# A nanobody interface on a UPAR/Ly6 domain-containing protein

The surface covered by this nanobody combined a helical stretch, strand residues and neighbouring loops of its target, a UPAR/Ly6 domain-containing protein from Percomorphaceae. All structures and outcomes described here were computed, and none was checked by experiment.

Target sequence: MKTVIFALLVLLATTQSEALRCKCGGTYRNCRDPVETCYGSNQACASVIITVGSRPSYFQSCMSLLDCNKLNRPGISTARCCTTDLCNR

Starting nanobody: EVQLVESGGGLVQPGGSLRLSCAASGFTISTYLVAWFRQAPGKEREGVSGISSREDWEYYADSVKGRFTISSDNAKNTVYLQMNSLRPEDTAVYYCARVNILNLLLGSSSENDYWGKGTLVTVSS

This is the structural model for those sequences.
Amino acid sequence: MKTVIFALLVLLATTQSEALRCKCGGTYRNCRDPVETCYGSNQACASVIITVGSRPSYFQSCMSLLDCNKLNRPGISTARCCTTDLCNR
Amino acid sequence: EVQLVESGGGLVQPGGSLRLSCAASGFTISTYLVAWFRQAPGKEREGVSGISSREDWEYYADSVKGRFTISSDNAKNTVYLQMNSLRPEDTAVYYCARVNILNLLLGSSSENDYWGKGTLVTVSS
Repeated sequence: MKTVIFALLVLLATTQSEALRCKCGGTYRNCRDPVETCYGSNQACASVIITVGSRPSYFQSCMSLLDCNKLNRPGISTARCCTTDLCNR
Repeated sequence: EVQLVESGGGLVQPGGSLRLSCAASGFTISTYLVAWFRQAPGKEREGVSGISSREDWEYYADSVKGRFTISSDNAKNTVYLQMNSLRPEDTAVYYCARVNILNLLLGSSSENDYWGKGTLVTVSS
């Protein structure tokens, strides 16, 4: 790993872990508060609709940006992924 | 007690076929999402396929679409994965699990999931 790339990843991780807060709610989430603080590197706020099954299900949470992007699957689920506080309306 | 027991793994040549079985006990497969995951050495576990009889749908990862077919026999409480046109990159330990759809899509697990011990599939000449 190049030193410059590593330094940038560290800066992003420290910024996101301190500041990023996301809405939390919906299916598959047991939220104590409507806002959760994200921990870890490359975190995003997610707003996800899972459209398969007899009823669509919807949830909001913290997750890694990689995981959030995996949830964009035509015919199955749609995810909006963003990296500013409470952006996952 | 919920249990999931996989069988049918083995060594197969590229282009070959293999059928995995997942015998379930302690719950009725027709009322839950039952899925296959795989984990190759040094890689993250990934969701492969899932079946929900209640919601009448099947899921396949893009890497296996058209080659793998999931099915169930509700009378035997057993889920199957038919794997055709096998490739060396399909080599992995295959796990049967009862999971929610989010965990299937992400290759993740949570406290209320149930997992089998896995069965090894090796695709090699």

Numbering runs sequentially along each chain, without an antibody scheme. In the binder's CDR3, L106 lay against the target helix at D67, K70 and L71, while L105 met target L71, R73 and I76. Binder N100, I101 and L102 together covered target Y28, I50, F59 and L71. In CDR2, E55 and W57 touched the target loop at G53 and V52, and Y59 reached target R73 and I76.

## CDR3 and the target helix

The predicted outcome for L105Y, compared with the starting design, was a large loss. The leucine had nestled among target L71, R73 and I76, with a backbone hydrogen bond to R73. The variant could not be placed reliably, suggesting that tyrosine was too bulky or polar there.

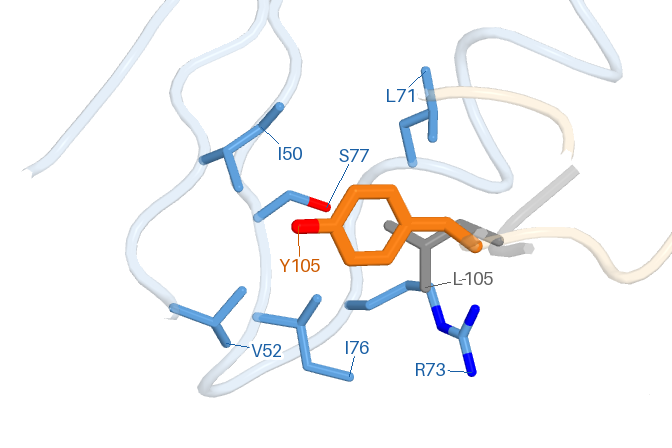
L105Y near target L71, R73 and I76, with the old side chain gray, the new one orange and target residues blue. Only one of the repeated predictions is pictured each time, with dashes for its possible hydrogen bonds; the text goes by what most predictions agree on, which may be fewer bonds.

W57F+L105I bound more strongly than the starting design in the prediction and became the current lead. F57 still touched target V52, while I105 exchanged target I76 for K70. Target R73 lost its hydrogen bonds to binder positions 59 and 105 but gained a salt bridge with framework D62, and binder I101 reached target I76. Neither replacement could be credited alone.

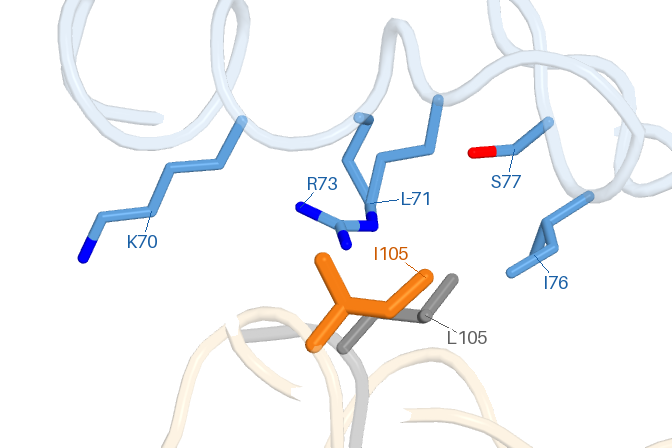
L105I beside target K70, L71, R73 and I76.

Once N100H+L106F was made, the modelled interaction was severely undermined. N100 had rested on target Y28 and L106 on the helix, but no dependable binding arrangement emerged after the change. Either new ring could have been responsible.

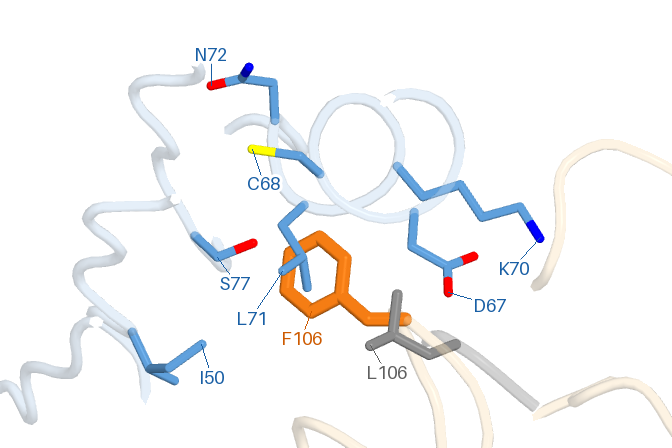
L106F laid onto the earlier design's pose, near target D67, K70 and L71.

L106Y alone sharply reduced predicted target engagement relative to the current lead. The leucine had fitted against target D67, K70 and L71, whereas the variant's placement was uncertain. This face of the helix probably accommodated an aromatic ring poorly.

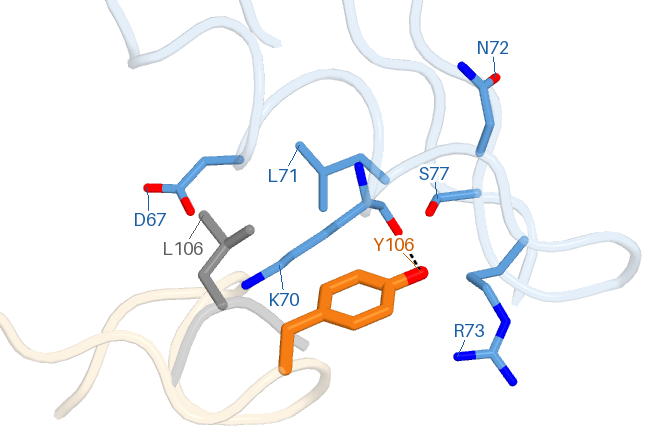
L106Y beside target D67, K70 and L71.

For L102I+I105L+L106V, the computed result against the current lead was a loss. I102 kept target Y28, F59 and L71, and V106 stayed on the helix, adding a backbone hydrogen bond to target K70. L105 traded packing against target K70 and R73 for I76 and a backbone hydrogen bond to R73, while binder Y59 slipped off R73. These mixed changes offered no clear cause.

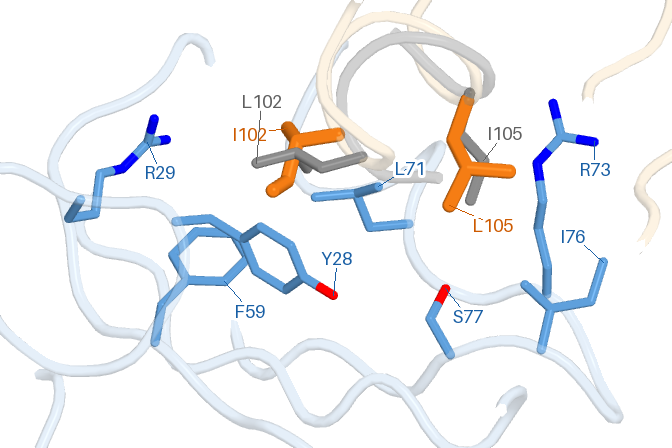
I105L and L102I among target Y28, F59, L71, R73 and I76.

## The nonpolar patch and its rim

Y59R+N100A was predicted to bind far more weakly than the current lead. Binder Y59 had lain against target R73 and I76, and N100 against target Y28; the variant yielded no trustworthy complex. Charge repulsion from R73 and reduced coverage of Y28 were both plausible explanations.

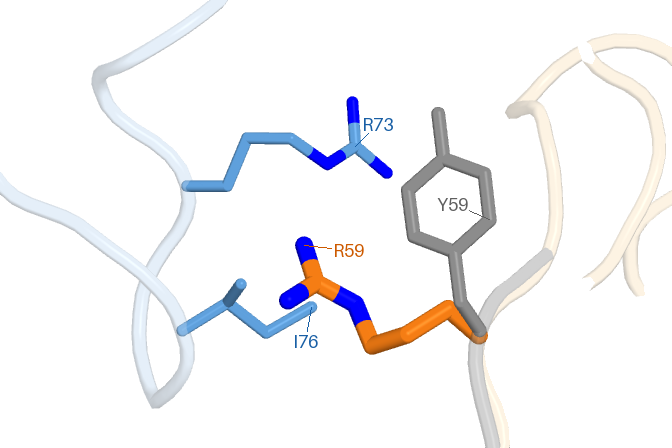
Y59R laid onto the earlier design's pose, beside target R73 and I76.

With V99T+L102V+L106I in CDR3, the modelled interaction was strengthened, and this variant became the current lead. V102 retained target Y28, F59 and L71 and added I50. I106 kept target D67 and L71 but left K70, and position 99 made no lasting contact before or after. Compact, beta-branched side chains may have suited this surface, although the three contributions were not separated.

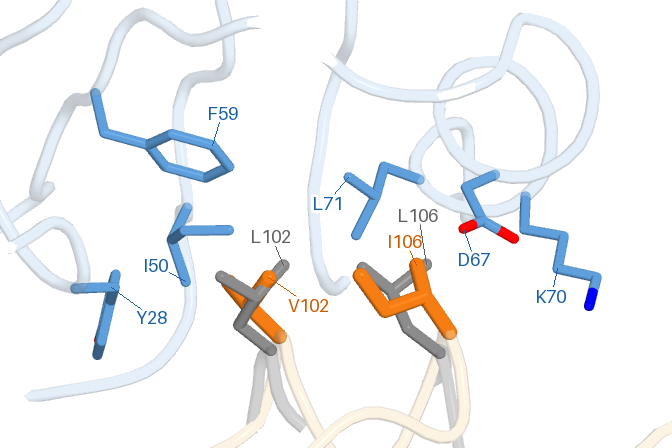
L102V and L106I with target Y28, I50, F59, D67 and L71.

The effect of E55L+N100L+I101P was a steep fall in predicted engagement from the current lead. L55 exchanged target G53 for a backbone hydrogen bond with target S54, L100 stayed on Y28, and P101 shifted from target I76 to Y28 and I50. Binder V102 lost Y28 as neighbouring contacts rearranged. Proline may have distorted CDR3, but the contacts did not explain so large a drop.

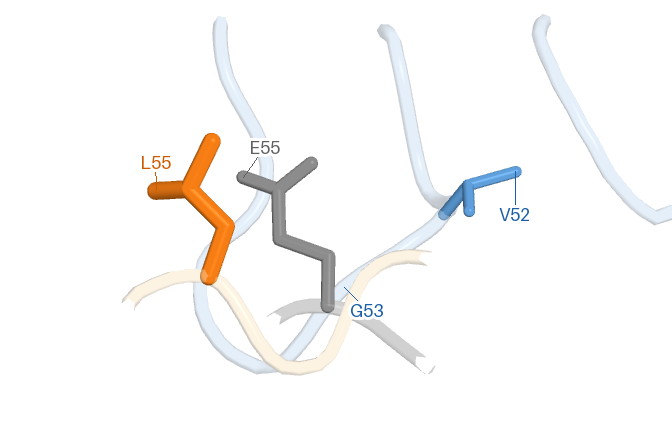
E55L next to target V52 and G53.

I101V+I106R registered a large predicted loss against the current lead. R106 formed a salt bridge with target D67 and still touched L71, but V101 moved from target I76 to I50, and binder V102 lost target L71. The new charge pair apparently could not make up for the altered nonpolar packing.

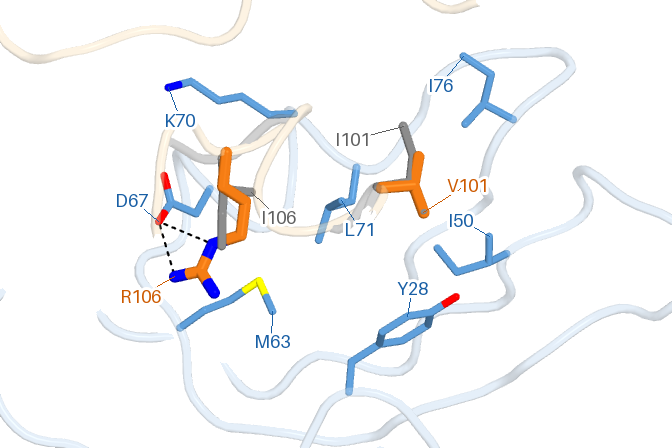
I106R and I101V among target I50, D67, L71 and I76.

Y59F+E111I and the current lead were about equivalent in computed binding, so neither replacement was kept. Phenylalanine covered target R73 and I76 as tyrosine had, and CDR3 position 111 remained without a stable contact. The tyrosine made no hydrogen bond to the target in this lead, which may have made its hydroxyl dispensable.

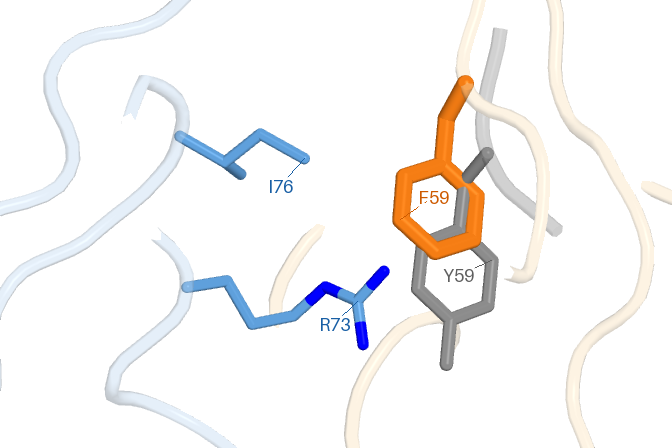
Binder Y59F beside target R73 and I76.

Once E55D+N100L+I105W was introduced, the predicted interaction was badly weakened. The original residues had touched target G53, Y28 and the K70, L71 and R73 cluster, respectively, and the variant found no convincing placement. Crowding at 105 would fit the earlier tyrosine result, though tryptophan was not tried alone.

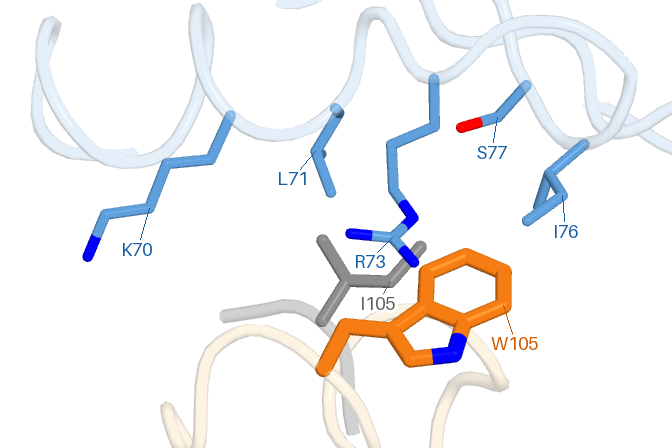
I105W near target K70, L71, R73 and I76.

## CDR2, the target loops and the adjoining helix

F57I improved predicted engagement over the current lead and was carried forward. Isoleucine kept the contact with target V52, while binder E55 left target G53 to form a hydrogen bond with target Y28 and backbone hydrogen bonds with target S54. Binder I105 gave up target K70 and R73. The smaller side chain probably let CDR2 settle more closely against the loop.

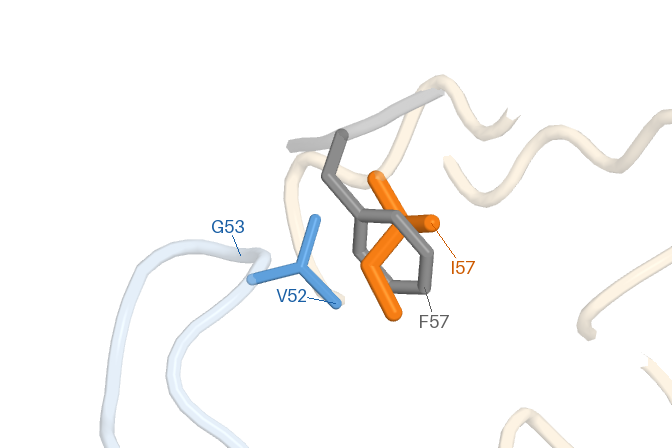
F57I near target V52 and G53, with the old binder laid onto the new pose.

The computed outcome for I57F+Y59R+I105L, set against this new lead, was a large loss. F57 still met target V52, but binder E55 lost its hydrogen bonds and returned to target G53. R59 brought a positive charge close to target R73 where tyrosine had made a hydrogen bond, and L105 lost target I76. Reversal of the CDR2 fit and charge repulsion may both have contributed.

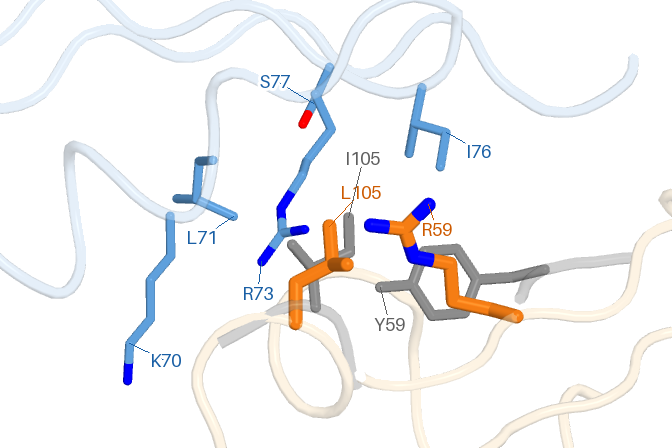
I105L and Y59R with target L71, R73 and I76.

I106F was much weaker than the current lead in predicted binding. The ring touched target D67 and L71 but lost isoleucine's packing and backbone hydrogen bond with K70. Farther away, binder E55, Y60 and V102 lost their links to target Y28, R73 and I50, respectively, and binder R54 approached the like-charged target R55. Bulk at the helix seemed to shift the whole interface.

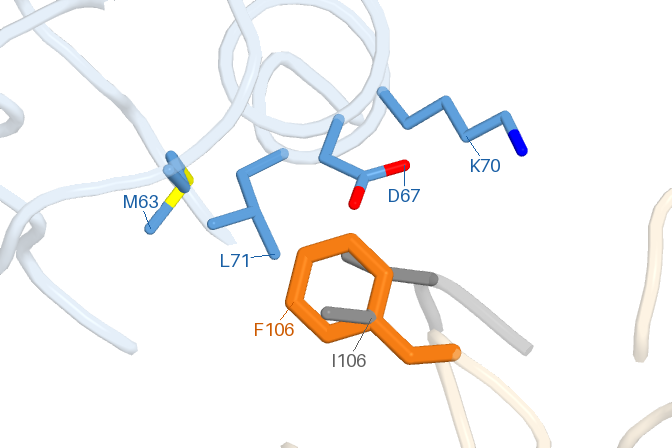
I106F beside target M63, D67, K70 and L71.

## The strand face and its neighbours

With Y59F+V102I in place, the modelled interaction was greatly undermined. I102 lost the contact valine had made with target I50. Binder F59 touched target V52 and I76 but no longer held R73, which also lost its bonds to binder Y60 and D62. Unlike in the earlier Y59F comparison, the lead's tyrosine now had a hydrogen bond to lose, so either replacement could have mattered.

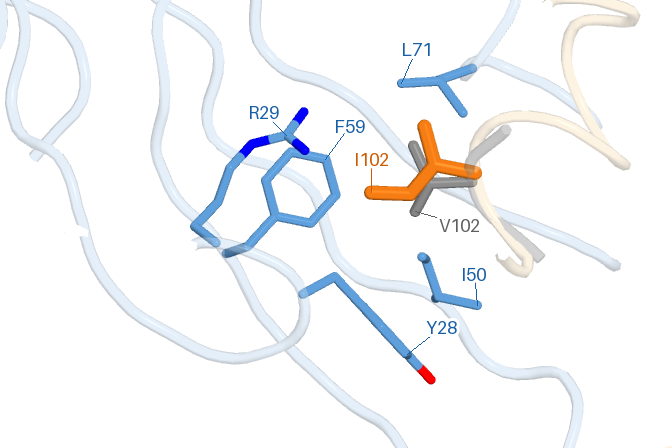
V102I among target Y28, I50, F59 and L71.

R54H+V102F lowered predicted engagement relative to the current lead. CDR2 position 54 only grazed target S54 with either side chain. F102 reached target M63 but left I50, which binder I105 picked up, while binder E55 lost its hydrogen bond to target Y28 and I57 lost target V52. The larger ring may have nudged CDR2 away.

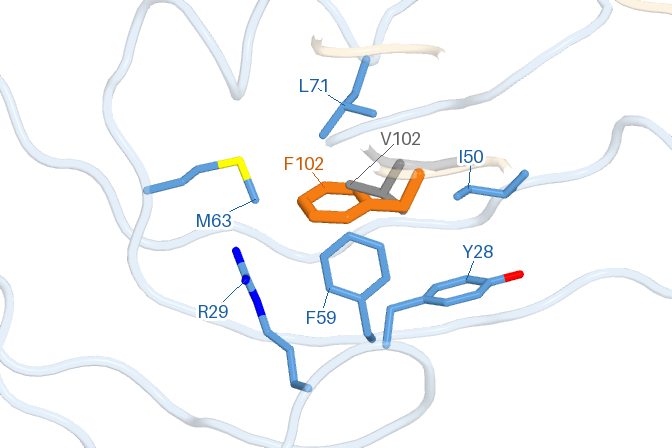
V102F with target Y28, I50, F59, M63 and L71.

For Y59L+I101V+I105A, the prediction against the current lead was a heavy loss. Binder Y59 had held target R73 and I76, I101 had spanned target Y28, I50 and V52, and I105 had covered target L71 and I76. No reliable complex was obtained, perhaps because shrinking all three removed too much nonpolar surface.

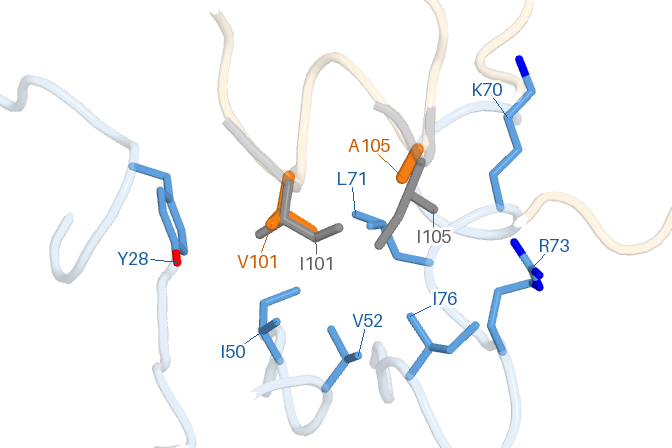
I105A and I101V laid onto the earlier design's pose, near target Y28, I50, L71 and I76.

R54Q+I101W+I105V was expected to bind more weakly than the current lead. W101 kept target V52 but traded Y28 and I50 for I76, V105 moved from target I76 to K70, and Q54 had no consistent partner. Binder E55 lost its hydrogen bonds to target Y28 and S54, suggesting that the changes had unsettled the CDR2 fit.

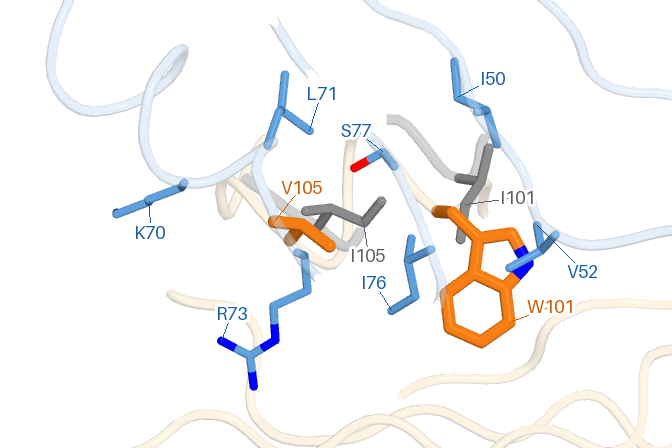
I105V and I101W among target I50, V52, K70, L71 and I76.

Once E55Q+I105D+I106Y was made, the computed interaction fell far below that of the current lead. E55 had supplied hydrogen bonds to the target loops, and the two isoleucines had covered the helix and target I76. The variant could not be positioned with confidence. A charge facing nonpolar residues at 105 was a likely liability, as was tyrosine at 106, already unfavourable alone.

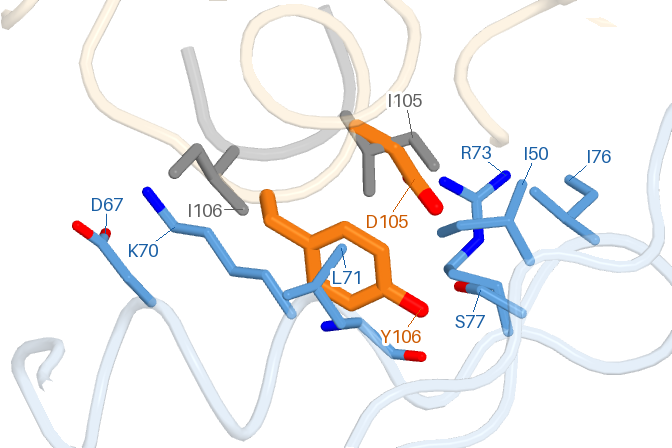
I106Y and I105D laid onto the earlier design's pose, near target D67, K70, L71 and I76.

## The whole interface

The best design was the lead established by F57I, which differed from the start by W57I+V99T+L102V+L105I+L106I. Its predicted binding was far better than that of the starting nanobody, and its interface was modelled with confidence.

Final nanobody: EVQLVESGGGLVQPGGSLRLSCAASGFTISTYLVAWFRQAPGKEREGVSGISSREDIEYYADSVKGRFTISSDNAKNTVYLQMNSLRPEDTAVYYCARTNIVNLIIGSSSENDYWGKGTLVTVSS

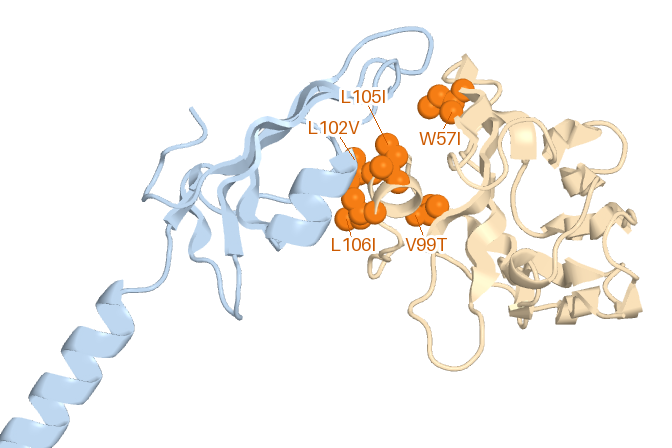
The final complex, with the target pale blue, the binder pale orange and side chains that differ from the start as orange spheres.

The predictions favoured an aliphatic CDR3 core: I101 over target Y28, I50 and V52; V102 over target Y28, I50, F59 and L71; I105 between target L71 and I76; and I106 along the helix. In CDR2 they preferred isoleucine to phenylalanine at 57, the only gain traced to a single replacement, which came with hydrogen bonds from binder E55 to target Y28 and S54. Target R73 was held by binder Y59, a backbone hydrogen bond from Y60 and the acidic D62, arguing for tyrosine at 59 with a negative charge nearby.

The clearest things to avoid were aromatic rings at binder 105 and 106. Combined replacements also cautioned, less directly, against arginine at 59, charges at 105 or 106, enlarging V102, replacing N100 or I101, and trimming several core side chains together. Overall, the models favoured compact, branched nonpolar residues at the centre of this site, with polar partners for the loops at its rim.